A binder for this site on thioredoxin reductase from Flavobacteriaceae faces a mixed chemical problem. A tryptophan and several aliphatic side chains lie among acidic and basic residues, mostly on loops, so covering the nonpolar surface also means accommodating charges of both signs.

The target sequence is: MNTIDLYGADWCPDCQRAKAYLKENNIDFNFVDVDLDKEATAKVEDINKGKRIIPTIIINEKPYTNPDNSVLASVLGINEQGRVILYGADWCPDCQRAKVFTR

The starting binder is a nanobody: QVQLVESGGGLVRPGGSLRLSCAASGSLSSDAAMGWYRQAPGKQRELVARISSYGTTKYADSVKGRFTISRDNAKNAVYLQMNSLKPEDTAVYYCNAAWQGYYIEDYWGQGTQVTVSS

Predicted complex (target, then binder):
């Protein structure tokens, strides 16, 4: 059984990507909104050496700073896909977020 | 360099309306979220409203139903329509823009005073 706290914000594309991935794989998590919760912001900064980096996801008490979906799959034991995909959807939103990471 | 310039503050009677405007100059990322925070004397700065680059909004509970945030991406501007104003809304209102490359960077305006008094 996994305890997952996702510290993030609704405006953040990386947070939306992580939330969508967890939801699509039926993984429950607790969302903590750093725009509304100053103690959550302080915790994120403490984990990340003073920087606000979101999402910061705590899985079974271990922090992961902006983990991509492959890290989430590995840590949580999520069996990826197969060939489902989906013709017509191979471009997926995650491809857009990957471009953001390379900036 | 990003500069945020607020306008539209002022003195208004309870029940009145004001519209705040904020324009960004410089190279603000098109992915930036924009919004408004406020700070009353002796209080901590608090979120009032925020709107993402895709139009998703969030409001503090104390302003829901009375305030409406909107943005014009072509002008790099954000607006706050404030209706049914109460004395409790009296504060300095700050425009904010936030964006995450490797970490979140905030940009703040100088603030505009809103005073609600009879």
């Amino acid at each position: 059984m996994n305890t997952i706290d996702l510290y993030g914000a609704d405006w953040c594309p990386d947070c939306q990507r992580a939330k969508a991935y967890l939801k699509e794989n039926n993984i429950d998590f607790n969302f903590v909104d750093v725009d509304l919760d100053k103690e959550a912001t302080a915790k994120v900064e403490d984990i990340n050496k003073g920087k606000r980096i979101i999402p910061t996801i705590i899985i079974n008490e271990k922090p992961y700073t902006n983990p991509d979906n492959s890290v989430l799959a590995s840590v949580l034991g999520i069996n990826e896909q197969g060939r489902v995909i989906l013709y017509g959807a191979d471009w997926c939103p995650d491809c857009q977020r990957a471009k953001v990471f390379t900036r | 360099q990003v500069q945020l310039v607020e306008s539209g503050g002022g003195l208004v009677r309870p029940g009145g309306s004001l519209r705040l405007s904020c324009a960004a100059s410089g190279s603000l990322s098109s992915d930036a979220a924009m919004g408004w925070y406020r700070q009353a004397p002796g209080k901590q700065r608090e979120l009032v409203a925020r709107i993402s680059s895709y139009g998703t909004t969030k409001y503090a509970d104390s302003v829901k139903g009375r305030f409406t945030i909107s943005r014009d991406n072509a002008k790099n501007a954000v607006y706050l329509q404030m209706n049914s104003l109460k004395p409790e809304d009296t504060a300095v209102y700050y425009c904010n823009a936030a964006w995450q490359g490797y970490y979140i960077e905030d940009y703040w305006g100088q603030g505009t005073q809103v005073t609600v008094s009879s």

All structures and changes in binding described here come from computation, and none has been checked by experiment. Residues are numbered sequentially along each chain, not by an antibody scheme.

In the starting model, all three CDR loops gather around target W11. CDR2 also faces the target's aspartates, CDR3 runs along target K51 to I54, and the framework reaches target L36 and K38.

## Variant 1: position 52

S52->T is expected to reduce affinity. The CDR2 serine rests against target W11, and with threonine the binder can no longer be placed reliably. The hydroxyl survives, so the added methyl group may crowd a close fit beside the indole ring. Serine stays.

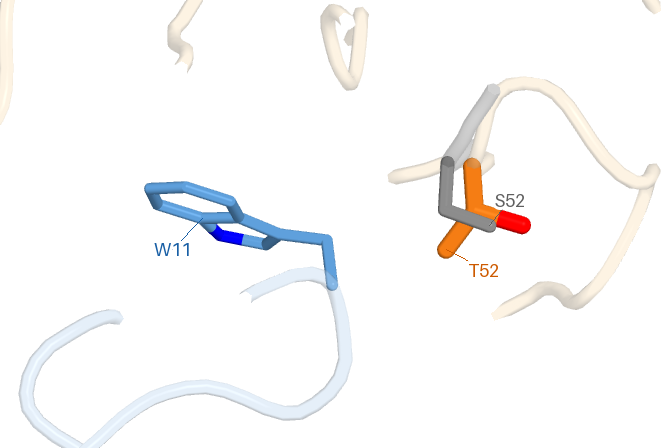
S52->T beside target W11, with the old side chain in gray, the new one in orange and target residues in blue. Each close-up shows one of several predicted models, with close polar atoms joined by dashes; only those that persist from model to model count as bonds in the text.

## Variant 2: positions 33, 100 and 102

A33->V + Q100->W + Y102->D gives a much poorer predicted binder and is dropped. In CDR1, A33 lies against target W11. In CDR3, Q100 contacts target I54 and hydrogen-bonds to its backbone, while Y102 grazes target I53. No dependable complex emerges for the variant. Extra bulk or loss of the glutamine amide could be responsible, but the effects cannot be separated.

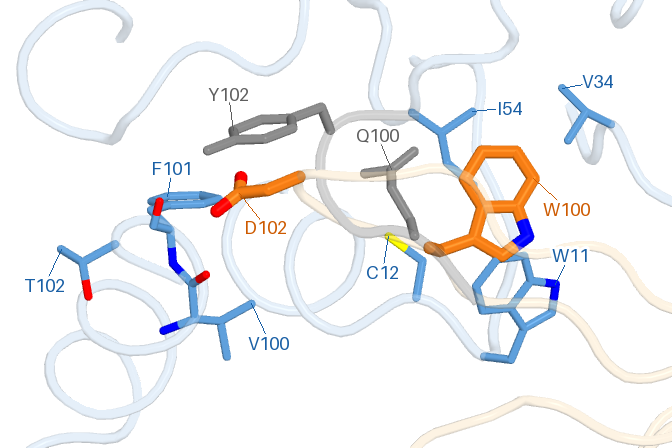
Q100->W and Y102->D, overlaid on the earlier pose, with target residues including W11, C12 and I54.

## Variant 3: position 50

The predicted effect of R50->Y is strongly negative. This CDR2 arginine lies against target W11 and forms a salt bridge with target D35. Tyrosine might cover an indole, but it offers no positive charge to a carboxylate, which may explain why the binding mode becomes uncertain. The starting design stands.

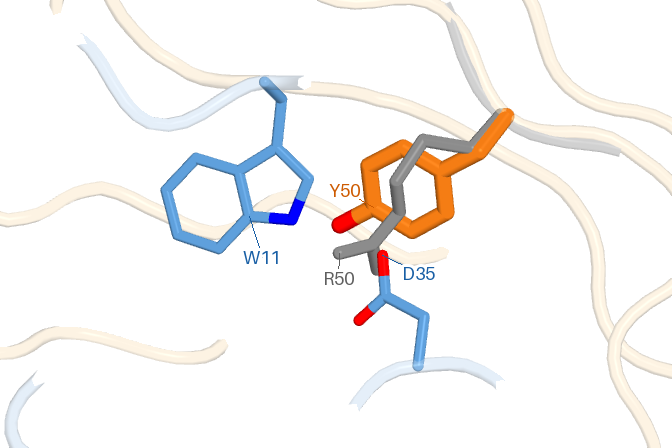
R50->Y, superimposed on the earlier pose near target W11 and D35.

## Variant 4: positions 56 and 104

T56->S + I104->V is expected to enhance affinity, and becomes the best design so far. Neither residue at CDR2 position 56 makes a lasting target contact. In CDR3, valine, like isoleucine, nestles against target W11, R52 and I54 and shares a backbone-to-backbone hydrogen bond with R52. Each side chain loses a carbon, but the unchanged contacts reveal neither why this helps nor which substitution matters.

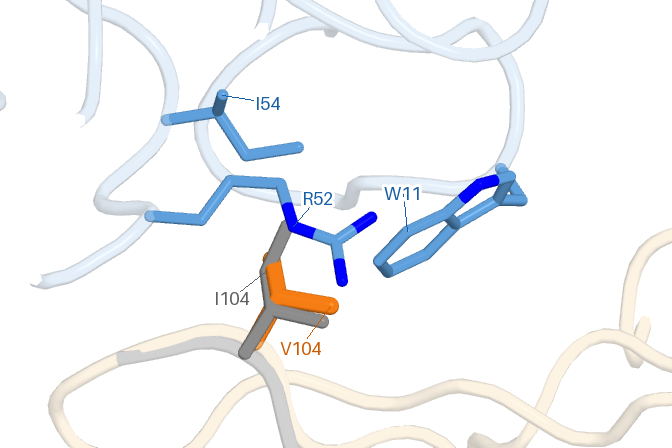
I104->V among target W11, R52 and I54.

## Variant 5: positions 33 and 58

With A33->E + K58->S, predicted affinity falls sharply, and neither is kept. Binder A33 touches target W11, while K58 in CDR2 pairs with target D10 and D33 and leans on L36. The variant has no convincing placement. Introducing a larger, negative side chain beside the tryptophan, near the target's aspartates, is a plausible cause, though the serine may contribute.

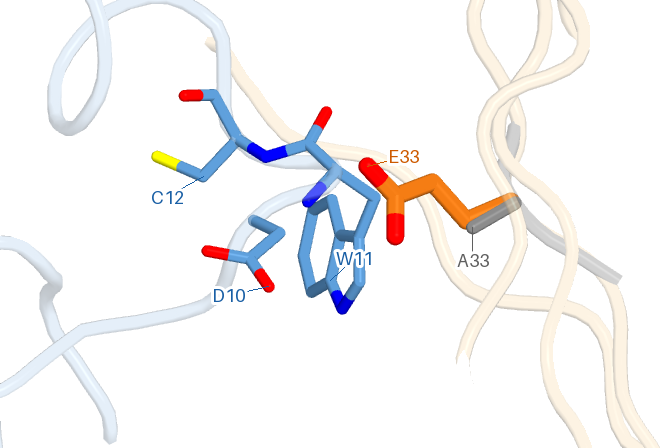
A33->E, laid over the earlier pose near target D10, W11 and C12.

## Variant 6: position 102

Y102->W makes a poorer predicted binder. Tyrosine and tryptophan alike only brush target I53 from this CDR3 position, so the larger ring gains no evident packing. The contacts do not account for the loss, and tyrosine remains.

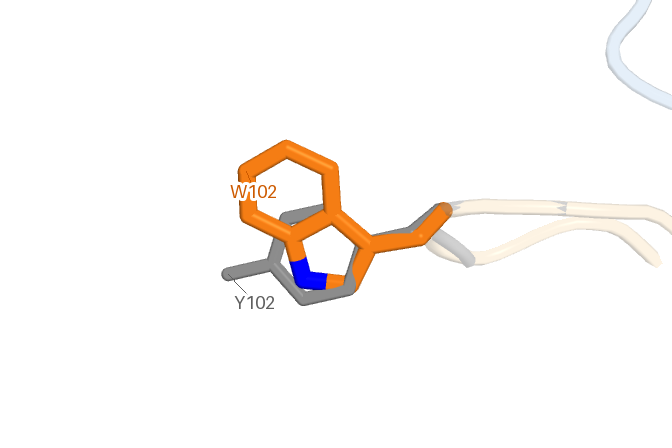
Y102->W, with no target residue near enough to be drawn.

## Variant 7: positions 50 and 102

R50->M + Y102->R is expected to reduce affinity greatly. Methionine has a flexible chain that might replace arginine's packing against target W11 and D35, but it cannot form the salt bridge to D35. Binder Y102 has only a glancing contact with target I53 to lose. The new complex is poorly defined, and the missing charge at position 50 is a likely, though unisolated, cause. The pair is set aside.

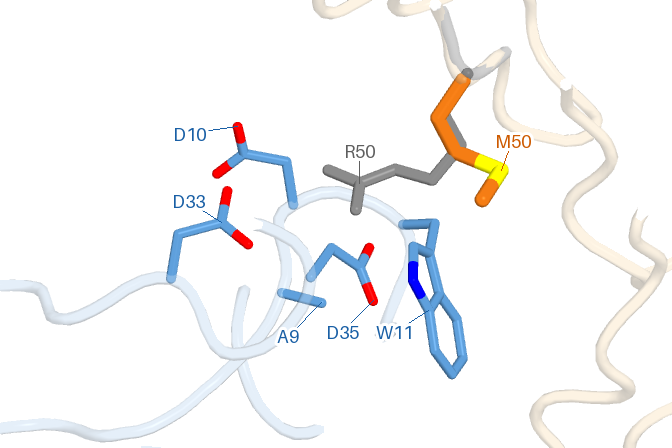
R50->M on the earlier pose, with target D10, W11, D33 and D35.

## Variant 8: positions 103 and 104

For Y103->F + V104->P, the predicted effect is strongly negative. Binder Y103 lies along target K51, and V104 contacts target W11, R52 and I54 while bonding to the R52 backbone. No reliable arrangement is found afterward. Phenylalanine removes only a hydroxyl, whereas proline removes a backbone NH and constrains the loop, making it the likelier culprit. Neither is adopted.

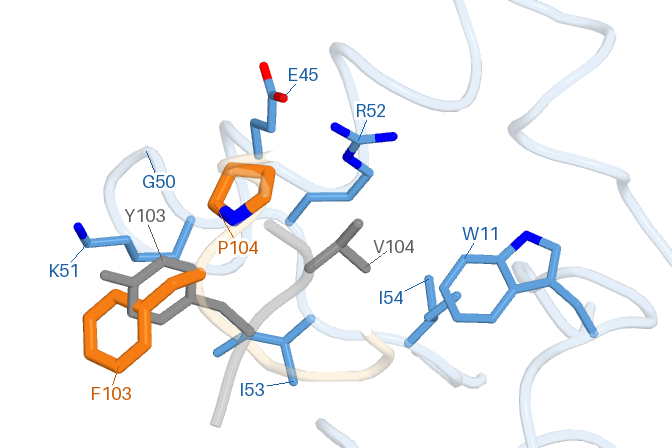
Y103->F + V104->P, overlaid on the earlier pose near target W11 and K51 to I54.

## Variant 9: positions 54 and 104

Y54->D + V104->I is a far poorer predicted binder and is discarded. In the best design so far, Y54 of CDR2 hydrogen-bonds to the backbone of target D10 and to target Q16, against which it also rests. The variant's position on the target is unresolved. Isoleucine makes the same contacts as valine in the starting design, so suspicion falls mainly on the short, negative aspartate near target D10.

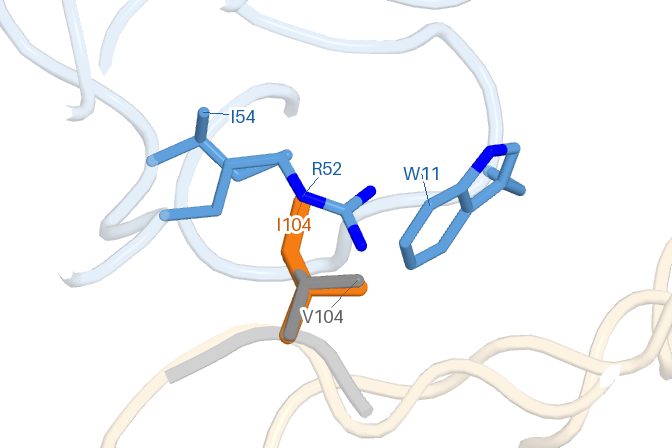
V104->I with target W11, R52 and I54.

## Variant 10: positions 50, 54 and 104

A large loss of affinity is predicted for R50->Y + Y54->K + V104->S, and the variant goes no further. It replaces the arginine paired with target D35, the tyrosine bonded to target D10 and Q16, and the valine set against target W11, R52 and I54. With so much altered and no trustworthy model of the complex, the loss cannot be apportioned.

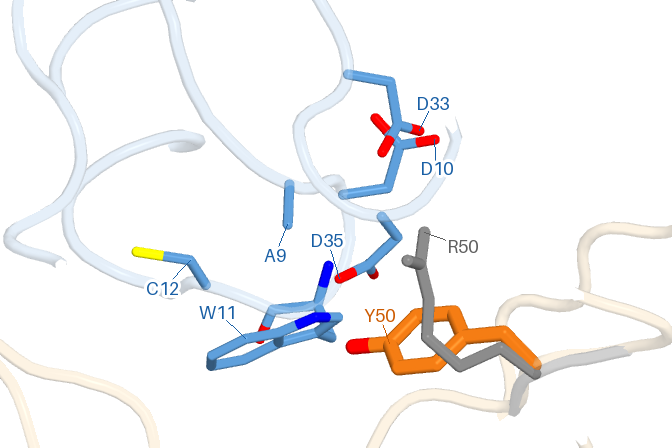
R50->Y, placed on the earlier pose among target D10, W11, D33 and D35.

## Variant 11: position 58

K58->T yields a better predicted binder and is carried forward. Threonine keeps the contact with target L36 but gives up lysine's salt bridges to target D10 and D33. One interpretation is that these ion pairs do not repay the cost of ordering and desolvating a long, charged chain, while a compact residue suffices to meet the leucine.

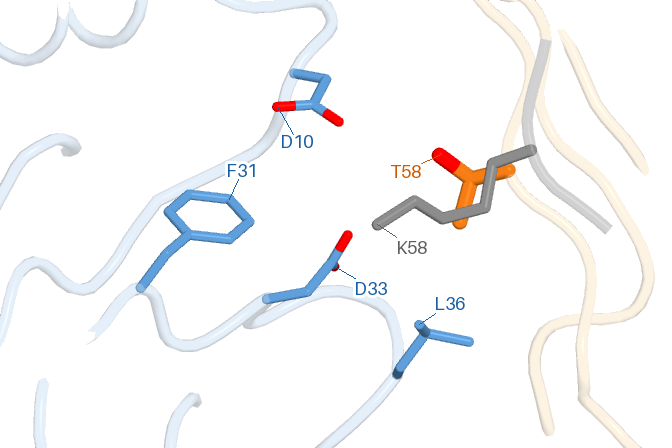
K58->T with target D10, F31, D33 and L36.

## Variant 12: positions 50, 56 and 102

R50->N + S56->G + Y102->A has a strongly negative predicted effect and is not retained. By this stage binder S56 skims target D10, Y102 sits against target I53, and R50 still engages target W11 and D35. The variant settles into no clear binding mode. Short, neutral asparagine cannot preserve the salt bridge, although lost packing and a more flexible CDR2 could also matter.

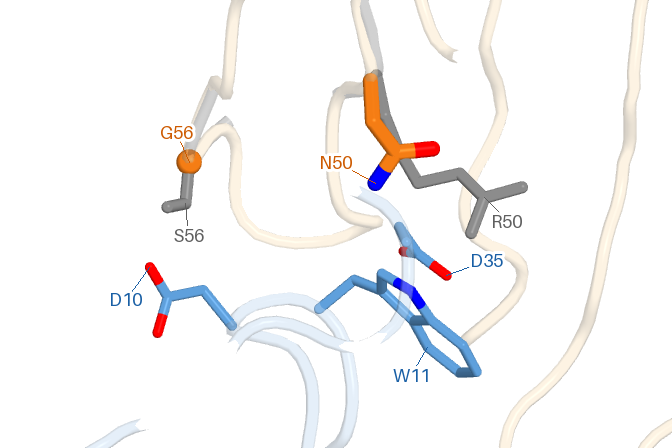
R50->N and S56->G, superimposed on the earlier pose near target D10, W11 and D35.

## Variant 13: positions 50, 101 and 106

The predicted effect of R50->K + G101->D + D106->E is positive, and all three enter the best design so far. Lysine preserves the packing against target W11 and D35 and the salt bridge to D35. In CDR3, glutamate preserves the salt bridge to target R52, while position 101 has no persistent contact before or after. Altered reach may improve the ion pairs, but no single substitution can be credited.

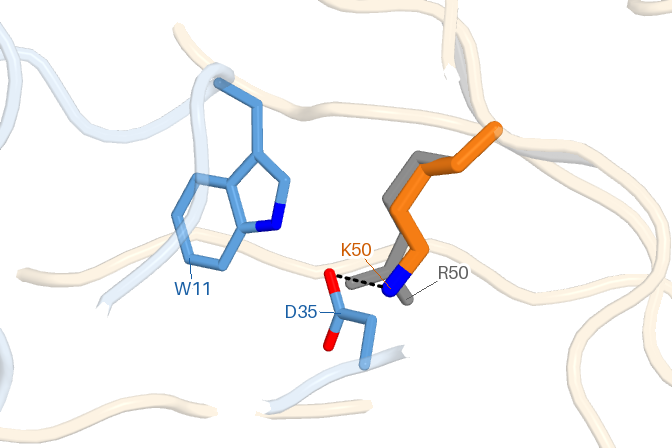
R50->K beside target W11 and D35.

## Variant 14: position 99

W99->A is expected to reduce affinity severely. Either residue at this CDR3 position makes only marginal contact with target W11, so direct contacts leave the result unexplained. The binder's tryptophan may support the shape of its own loop, and it is retained.

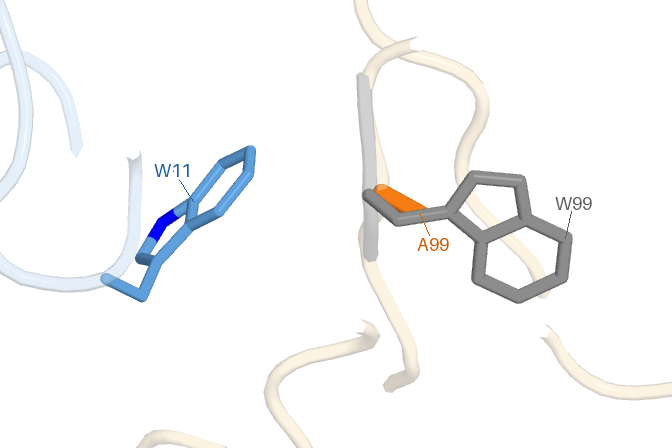
W99->A near target W11.

## Variant 15: position 98

A98->E produces a poorer predicted binder. The CDR3 alanine now only brushes target W11. Glutamate lies against that ring and gains a salt bridge with target R52, but also approaches target D35. Repulsion between carboxylates, together with the cost of partly burying a charge, probably outweighs the new contacts. Alanine stays.

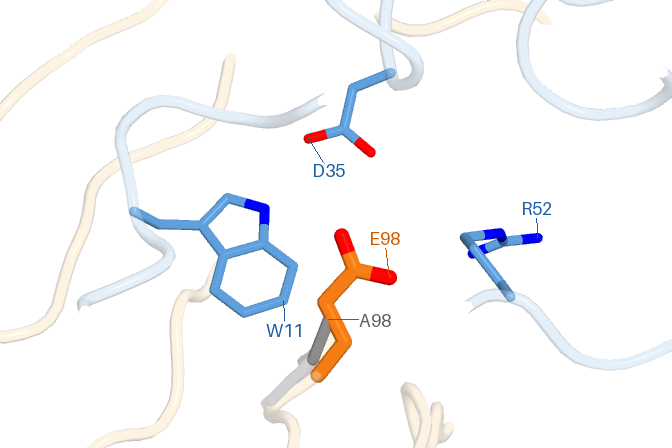
A98->E among target W11, D35 and R52.

## Variant 16: positions 50, 58 and 104

K50->R + T58->K + V104->I, which restores three starting residues, is expected to reduce affinity greatly and is not adopted. Positions 50 and 104 keep their partners, and lysine at 58 still touches target L36 while regaining salt bridges to target D10 and D33. Elsewhere, framework L47 loses contact with target D35. The larger side chains may together disturb the fit despite the added ion pairs.

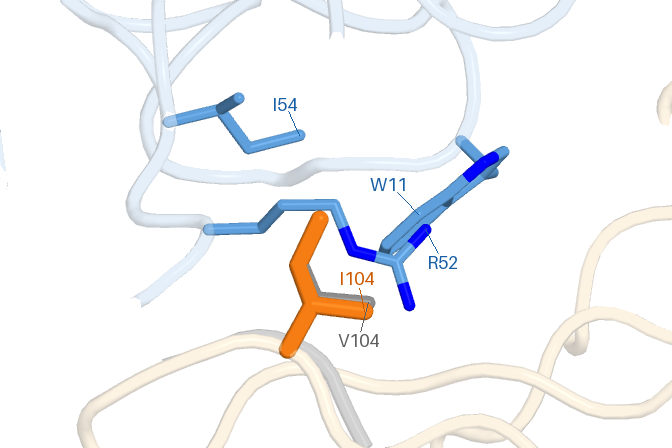
V104->I against target W11, R52 and I54.

## What the target wants

The best design overall is variant 13, a far better predicted binder than the start, with a confidently modelled interface. It carries R50->K + T56->S + K58->T + G101->D + I104->V + D106->E.

Its sequence is: QVQLVESGGGLVRPGGSLRLSCAASGSLSSDAAMGWYRQAPGKQRELVAKISSYGSTTYADSVKGRFTISRDNAKNAVYLQMNSLKPEDTAVYYCNAAWQDYYVEEYWGQGTQVTVSS

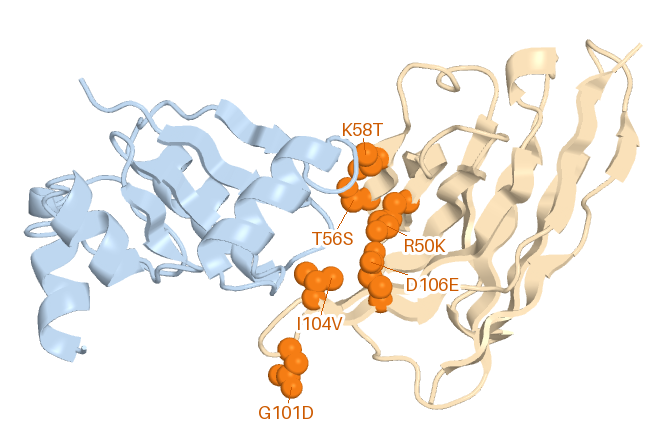
The final complex, with the target in pale blue, the binder in pale orange and side chains that differ from the start as orange spheres.

The predictions favor surrounding target W11 with small residues at binder positions 33 and 52, together with K50, Q100 and a compact, nonpolar V104. They favor a positive charge at 50 facing target D35, and the preferred designs keep an acid at 106 facing target R52. Hydrogen bonds tie binder Y54 to target D10 and Q16, binder Q100 to target D14 and I54, and the V104 backbone to target R52. Binder Y103 covers target K51, framework Q44 meets target K38, and binder L47 and T58 meet target L36, with threonine preferred over lysine at 58.

The predictions disfavor variants that neutralize position 50, enlarge 33 or 52, put proline or serine at 104, or bring carboxylates near the target's aspartates. They also favor keeping binder W99 and Y102 despite their modest contacts. At this site, an additional salt bridge does not by itself promise higher predicted affinity.